Engineer: The target is an Actinomycetota Activator of Hsp90 ATPase homologue 1/2-like C-terminal domain-containing protein.

Target sequence: MNDDVCVEREIELEGSAAELWELVATADGWRQWLVDDAAIEIEVGGVGEVVDDTVHRHVRVVQVEPERSLTFHWWEHDDPSSVSEVVIGLVGLPGGGCHRVHIVERPLQPLAFARSTQQSMWEVRACLLALSVHARARV

Starting minibinder: PPPAARAASRRRRREFLRGLKRMRREFRRELRRRGRSNRSEREEILARFLRQAQRHAREFRRAQ

The two are predicted to dock like this:
């Protein structure tokens, strides 16, 4: 396993674990920040599909720890060797009103992983996640 | 706040969120067309996205 080949993002977000989990671990949430469209049940062994521009991916949920951690695998429809693992973790910060969200994507096969391109995608996704949380905080 | 004010606030929030999704679609499209094999173009496309998102967020906060 080569941990040196991955994309990693951390952001601190204002919100309860339940509010953040809604964005992280539901298809509705994924449509808001992660992908253009999603059809998936987010439970261990759940399978589904996401669409992002012209890229269609199959998704398999590997691990779910409610309000704490989600792990899934995804790969492009016509390229199973593109499989990567995404881990999204939530850790509460002192004071209880904020959480650190940690996202790691790593390829599961030693093929070309366009790390720089994936870093840009995750930066955009993290930005959307942060702004989506911010907009909800003004209820 | 009164029910009408809450409805207007929810509408503004939905419009803001739709705008973010539109920006992500545009970013993804530009990345496909111009950024796939050119790091300099990827960085420019990302910087433009971030500026747009910051402006969008400032406008949303100002309307609050």
């Amino acid at each position: 396993m080569n941990d040196d080949v991955c994309v990693e993002r951390e952001i601190e977000l204002e919100g309860s674990a339940a509010e953040l989990w809604e964005l992280v671990a539901t298809a509705d949430g994924w449509r808001q920040w992660l992908v253009d469209d999603a059809a998936i049940e987010i439970e261990v062994g759940g399978v589904g599909e996401v669409v992002d521009d012209t890229v269609h991916r199959h998704v398999r949920v590997v691990q779910v720890e409610p309000e704490r951690s989600l792990t899934f695998h995804w790969w492009e429809h016509d390229d199973p060797s593109s499989v990567s693992e995404v881990v999204i973790g939530l850790v509460g910060l002192p004071g209880g009103g904020c959480h650190r969200v940690h996202i790691v994507e790593r390829p599961l096969q030693p093929l070309a992983f366009a790390r720089s391109t994936q870093q840009s995608m995750w930066e955009v996704r993290a930005c959307l996640l942060a702004l989506s949380v911010h907009a909800r905080a003004r209820v | 706040p009164p029910p009408a004010a809450r409805a207007a606030s929810r509408r503004r929030r939905r419009e803001f969120l739709r705008g973010l999704k539109r920006m992500r679609r545009e970013f993804r499209r530009e990345l496909r067309r111009r950024g796939r094999s050119n790091r300099s173009e990827r960085e420019e496309i990302l910087a433009r996205f971030l500026r747009q998102a910051q402006r969008h967020a400032r406008e949303f906060r100002r309307a609050q």

Analyst: All structures and changes in binding here are computed, not measured.

Engineer: The first mutant carries S9K, F16L and R42Q. Binder S9 has no steady partner, F16 rests on target L131 and A135, and R42 contacts target S116 and T117. Do these mutations reduce the predicted hold?

Analyst: Yes, so we keep the starting design as parent. K9 and L16 only graze target R138 and A135 respectively, while Q42 keeps a hydrogen bond to S116 but loses T117. Reduced packing may explain the loss.

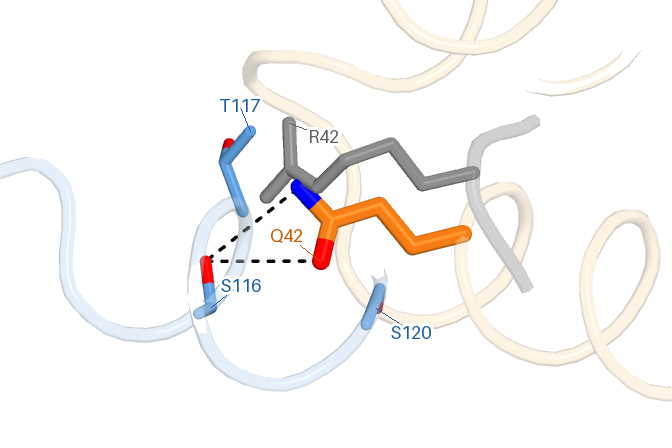
R42Q beside target S116, T117 and S120, with the old side chain gray, the new orange and target residues blue. These views use one predicted model apiece and draw its polar contacts as dashes; only those that persist from model to model count as bonds in the text.

Engineer: Next come F16M, K21N, F27Q and R39S. K21 meets target Q32, F27 covers target S120, M121 and V124, and R39 brushes S116. A predicted gain or loss?

Analyst: A large loss, with no reliable bound structure. Polar glutamine may suit the greasy patch under F27 poorly, though its effect isn't isolated.

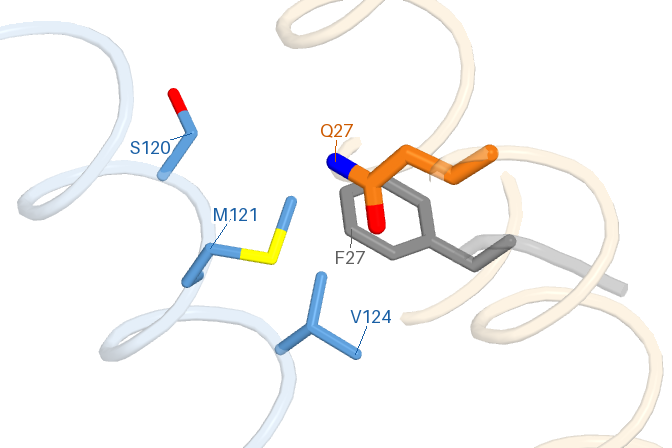
F27Q beside target S120, M121 and V124.

Engineer: Binder L17 touches target Q32 and S132, L20 touches L128 and L131, and F49 touches V124, C127 and L128. Should I expect L17F, L20Y and F49V to leave binding intact, or change it?

Analyst: Expect a change, much for the worse. The binder's placement becomes uncertain. Enlarging two side chains and shrinking another may spoil the fit against the target helix.

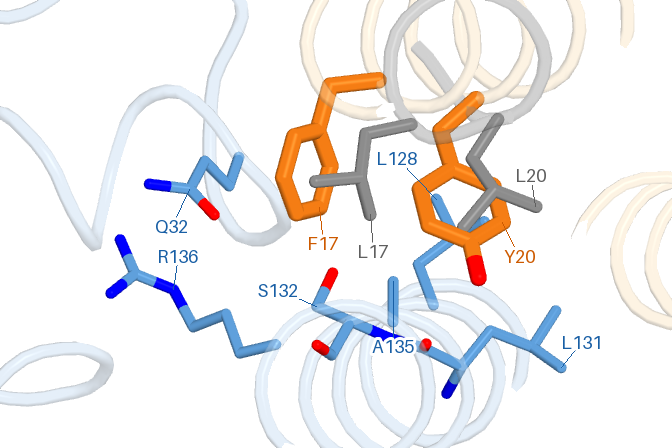
L20Y and L17F near target Q32, L128, L131 and S132.

Engineer: Binder R13 lies on target A135 near R136, and binder L31 on target M121. Up, down or flat: predicted binding after R13I, L17Q, L31Y and F49L?

Analyst: Far down, without a dependable pose. Removing the repulsion between arginines seems favorable, but altered packing at the other three positions could outweigh it.

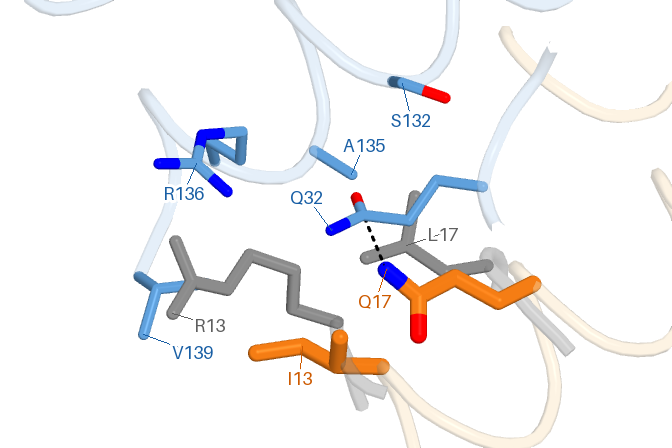
R13I and L17Q near target Q32, S132, A135 and R136.

Engineer: Binder L46 leans on target E123, and F60 on target A135. Is the L20I, L46A, F60S mutant predicted to bind worse than the parent?

Analyst: Yes, far worse, and its contacts are unresolved. Alanine and serine probably offer too little surface to replace those larger side chains.

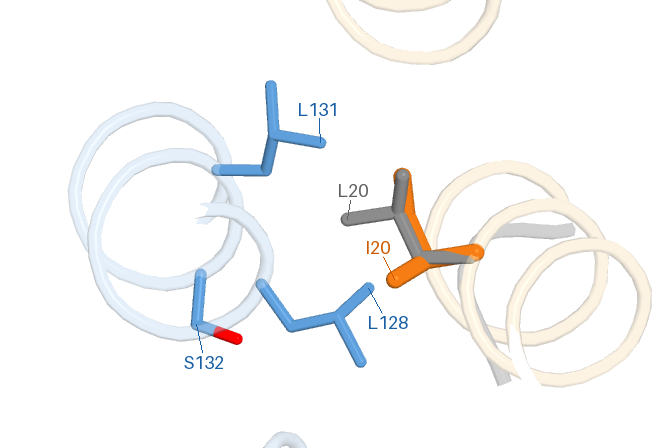
L20I beside target L128, L131 and S132.

Engineer: Binder R28 forms a salt bridge with target D52 and touches D53 and M121. Would R28W, with R42Q and F49V, be a gain or a loss?

Analyst: A large predicted loss. W28 retains only target M121 and V49 only V124, although Q42 hydrogen-bonds to S116 and T117. Both mutants containing F49V fare badly, suggesting the ring's reach matters.

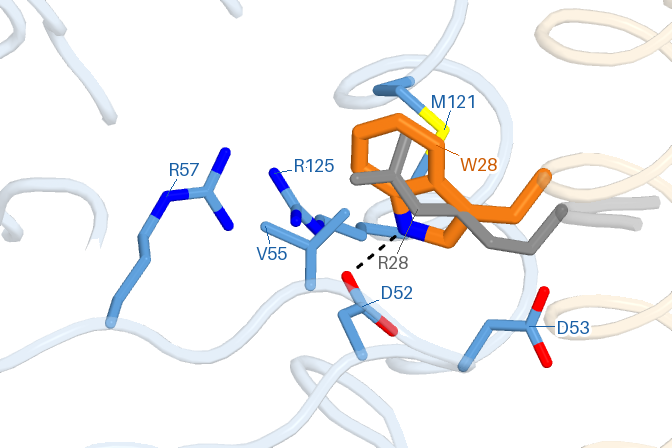
R28W near target D52, D53, R57 and M121.

Engineer: Binder R36 skims target T117, and L50 sits against target C127. Should I expect L20Y, F27V, R36Q and L50A to preserve binding or change it?

Analyst: Predicted binding changes greatly for the worse. No trustworthy pose emerges, but shrinking F27 and L50 could leave hydrophobic gaps.

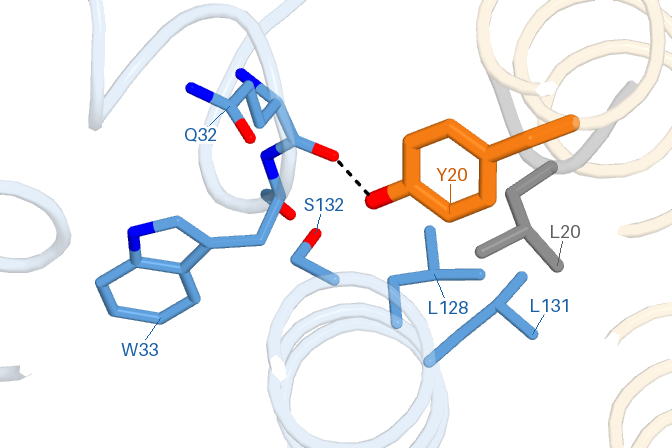
L20Y near target W33, L128 and L131.

Engineer: Binder R25 rests against target D36, and R29 just reaches target D53. Is modelled binding up, down or flat after L20Y, R25T, R29G and L46S?

Analyst: Sharply down, with no clear placement. Tyrosine may crowd the target's leucines and glycine can loosen a helix, but neither appears alone.

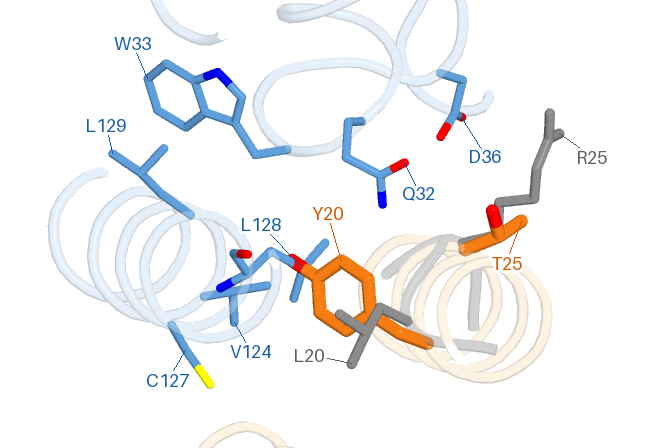
L20Y and R25T overlaid on the parent's pose, near target Q32, D36 and L128.

Engineer: Binder R24 pairs with target D36 and hydrogen-bonds to the target backbone at R31, Q32, W33 and V35. Binder R32 pairs with target D53. Does the R24E, F27I, R32Y mutant bind worse than the parent?

Analyst: Yes, far worse in the prediction, with an uncertain pose. It removes two positive charges facing aspartates and adds a negative one, which likely brings repulsion.

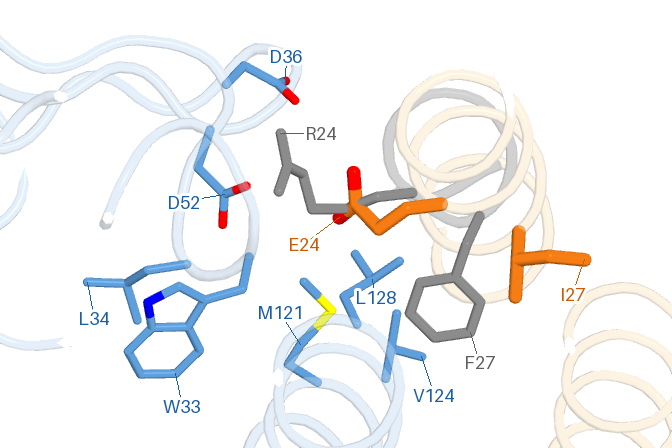
R24E and F27I near target D36, D52, M121 and V124.

Engineer: Binder A53 lightly touches target C127 and L131. Would L20A, R39Q, F49Y and A53R be a gain or a loss?

Analyst: A large computed loss, leaving no reliable contacts to read. Trimming L20 and putting a bulky charge beside the hydrophobic patch are both plausible causes.

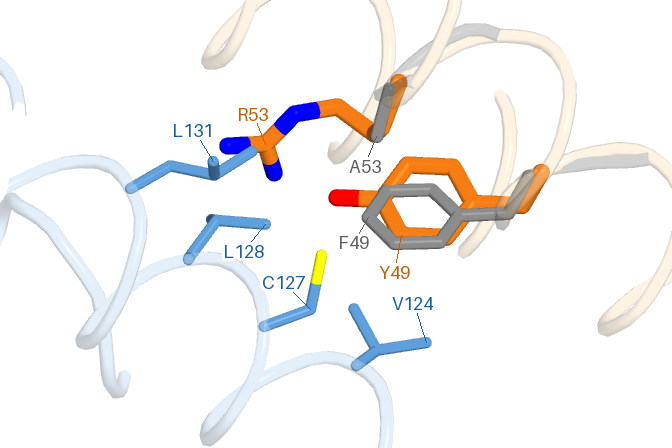
F49Y and A53R overlaid on the parent's pose, near target V124, C127, L128 and L131.

Engineer: What about R29W, F60M and Q64N? Of the old residues, only F60 has a substantial contact, with target A135. Should I expect binding to stay intact?

Analyst: No, expect it to worsen greatly. M60 still meets target A135, W29 and N64 have no steady partners, and binder K21 loses target Q32. These small shifts don't explain the drop. The starting design remains the parent.

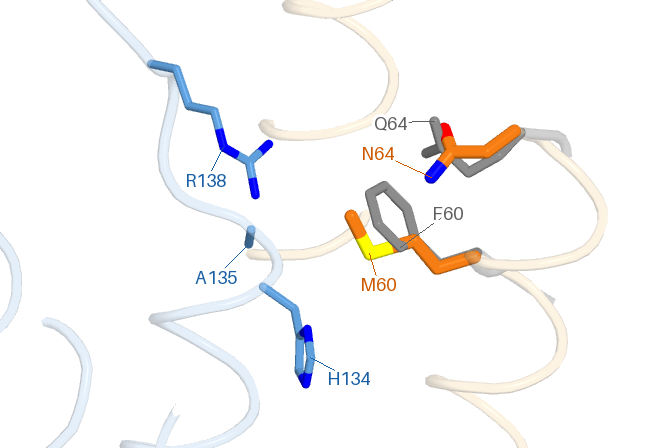
F60M and Q64N near target H134, A135 and R138.

Engineer: Binder R10 has no regular partner, R28 pairs with target D52 close to target R57, and binder A57 touches target L131. Up, down or flat after R10L, R28N, R39E and A57K?

Analyst: Predicted binding is up, and this becomes the parent. L10 reaches target V139, N28 hydrogen-bonds to D52, and K57 spans target L131 and H134, while E39 makes no lasting contact. Wider packing and less repulsion from target R57 may both help.

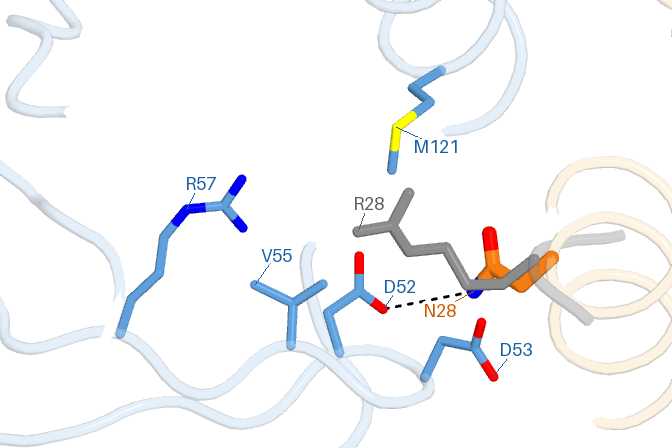
R28N near target D52, D53 and R57.

Engineer: In this parent, K21 grazes target R31 and Q32, L31 covers target T117 and M121, and Q64 brushes R138. Is the K21L, L31K, Q64E mutant predicted to bind worse?

Analyst: Yes, so it is dropped. L21 remains peripheral and E64 settles against target R138, but K31 loses T117 and binder N28 loses its hydrogen bond. A charge beside nonpolar target M121 may be costly.

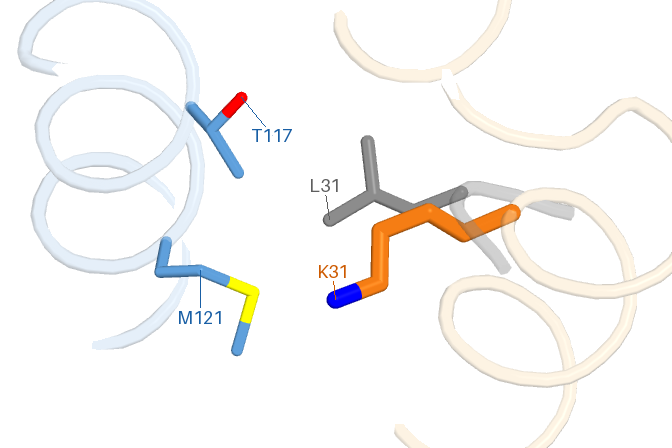
L31K beside target T117 and M121.

Engineer: Binder L10 meets target V139, R24 and R32 still pair with aspartates, and F60 covers target H134 and A135. Do L10W, R24F, R32Y and F60P reduce the predicted hold?

Analyst: Yes, severely, and no convincing pose remains. Aromatic rings cannot replace those salt bridges, and proline probably disrupts the binder's second helix.

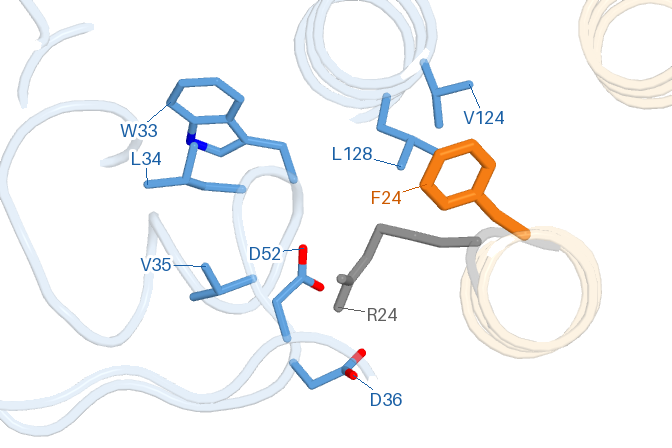
R24F overlaid on the parent's pose, near target V35, D36, D52 and L128.

Engineer: Binder F16 still lies on target L131 and A135, and L46 on S120 and E123. Would F16V, L31Y and L46E be a gain or a loss?

Analyst: A heavy predicted loss, so the parent stays. The pose is unreliable, but E46 could repel target E123, and valine lacks phenylalanine's reach.

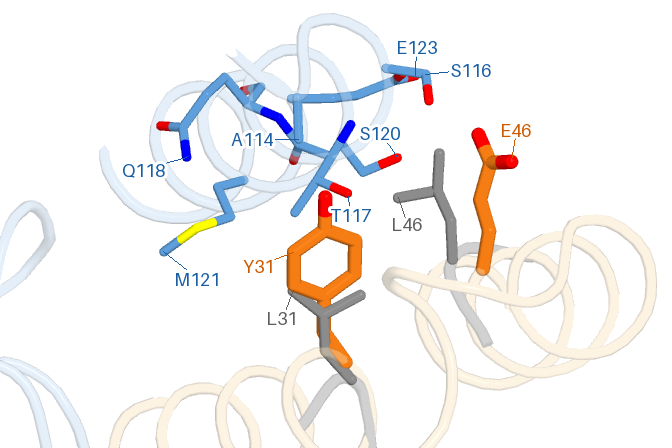
L46E and L31Y overlaid on the parent's pose, near target T117, S120, M121 and E123.

Engineer: Binder R13 touches target A135 and V139, R24 engages V35, D36 and L128, and R61 skims H134. Should I expect R13M, R24K and R61D to leave binding intact, or change it?

Analyst: Expect a change for the better, and all three are kept. M13 lies against target A135, R136 and V139. K24 bridges target D36 and D52 while touching V124 and L128, and D61 hydrogen-bonds to target H134. Better charge matching is a likely reason, though no single mutation can take the credit.

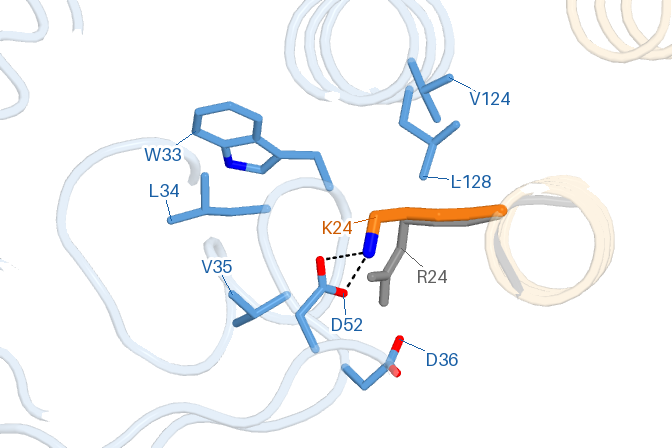
R24K near target D36, D52, V124 and L128.

Engineer: Which design is best overall?

Analyst: That last mutant, which carries R10L, R13M, R24K, R28N, R39E, A57K and R61D, has the best predicted binding: PPPAARAASLRRMREFLRGLKRMKREFNRELRRRGRSNESEREEILARFLRQAQRHKREFDRAQ

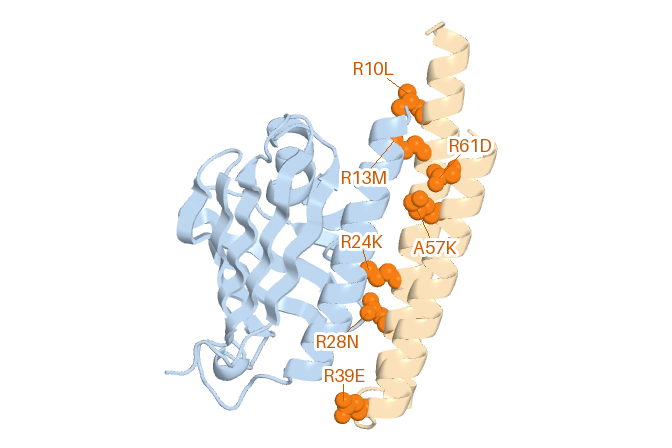
The final complex, with the target pale blue, the binder pale orange and side chains that differ from the start as orange spheres.

Engineer: What does this target want from a binder?

Analyst: The predictions favor two helices laying hydrophobic side chains along the target helix from M121 to A135. Binder F16, F27, F49 and F60 supply rings, and L20, L31, L46 and L50 fill in around them. Alongside, positive residues at binder positions 24 and 32 meet target D36, D52 and D53.

At the edges, they favor nonpolar residues at binder positions 10 and 13 near target V139, a neutral polar residue at 28, and K57 and D61 around target H134.

They disfavor shrinking or crowding the hydrophobic core, adding charge within it, facing target acids with acids, and putting proline or glycine in the helices. Since every mutant combines several mutations, these preferences remain inferences.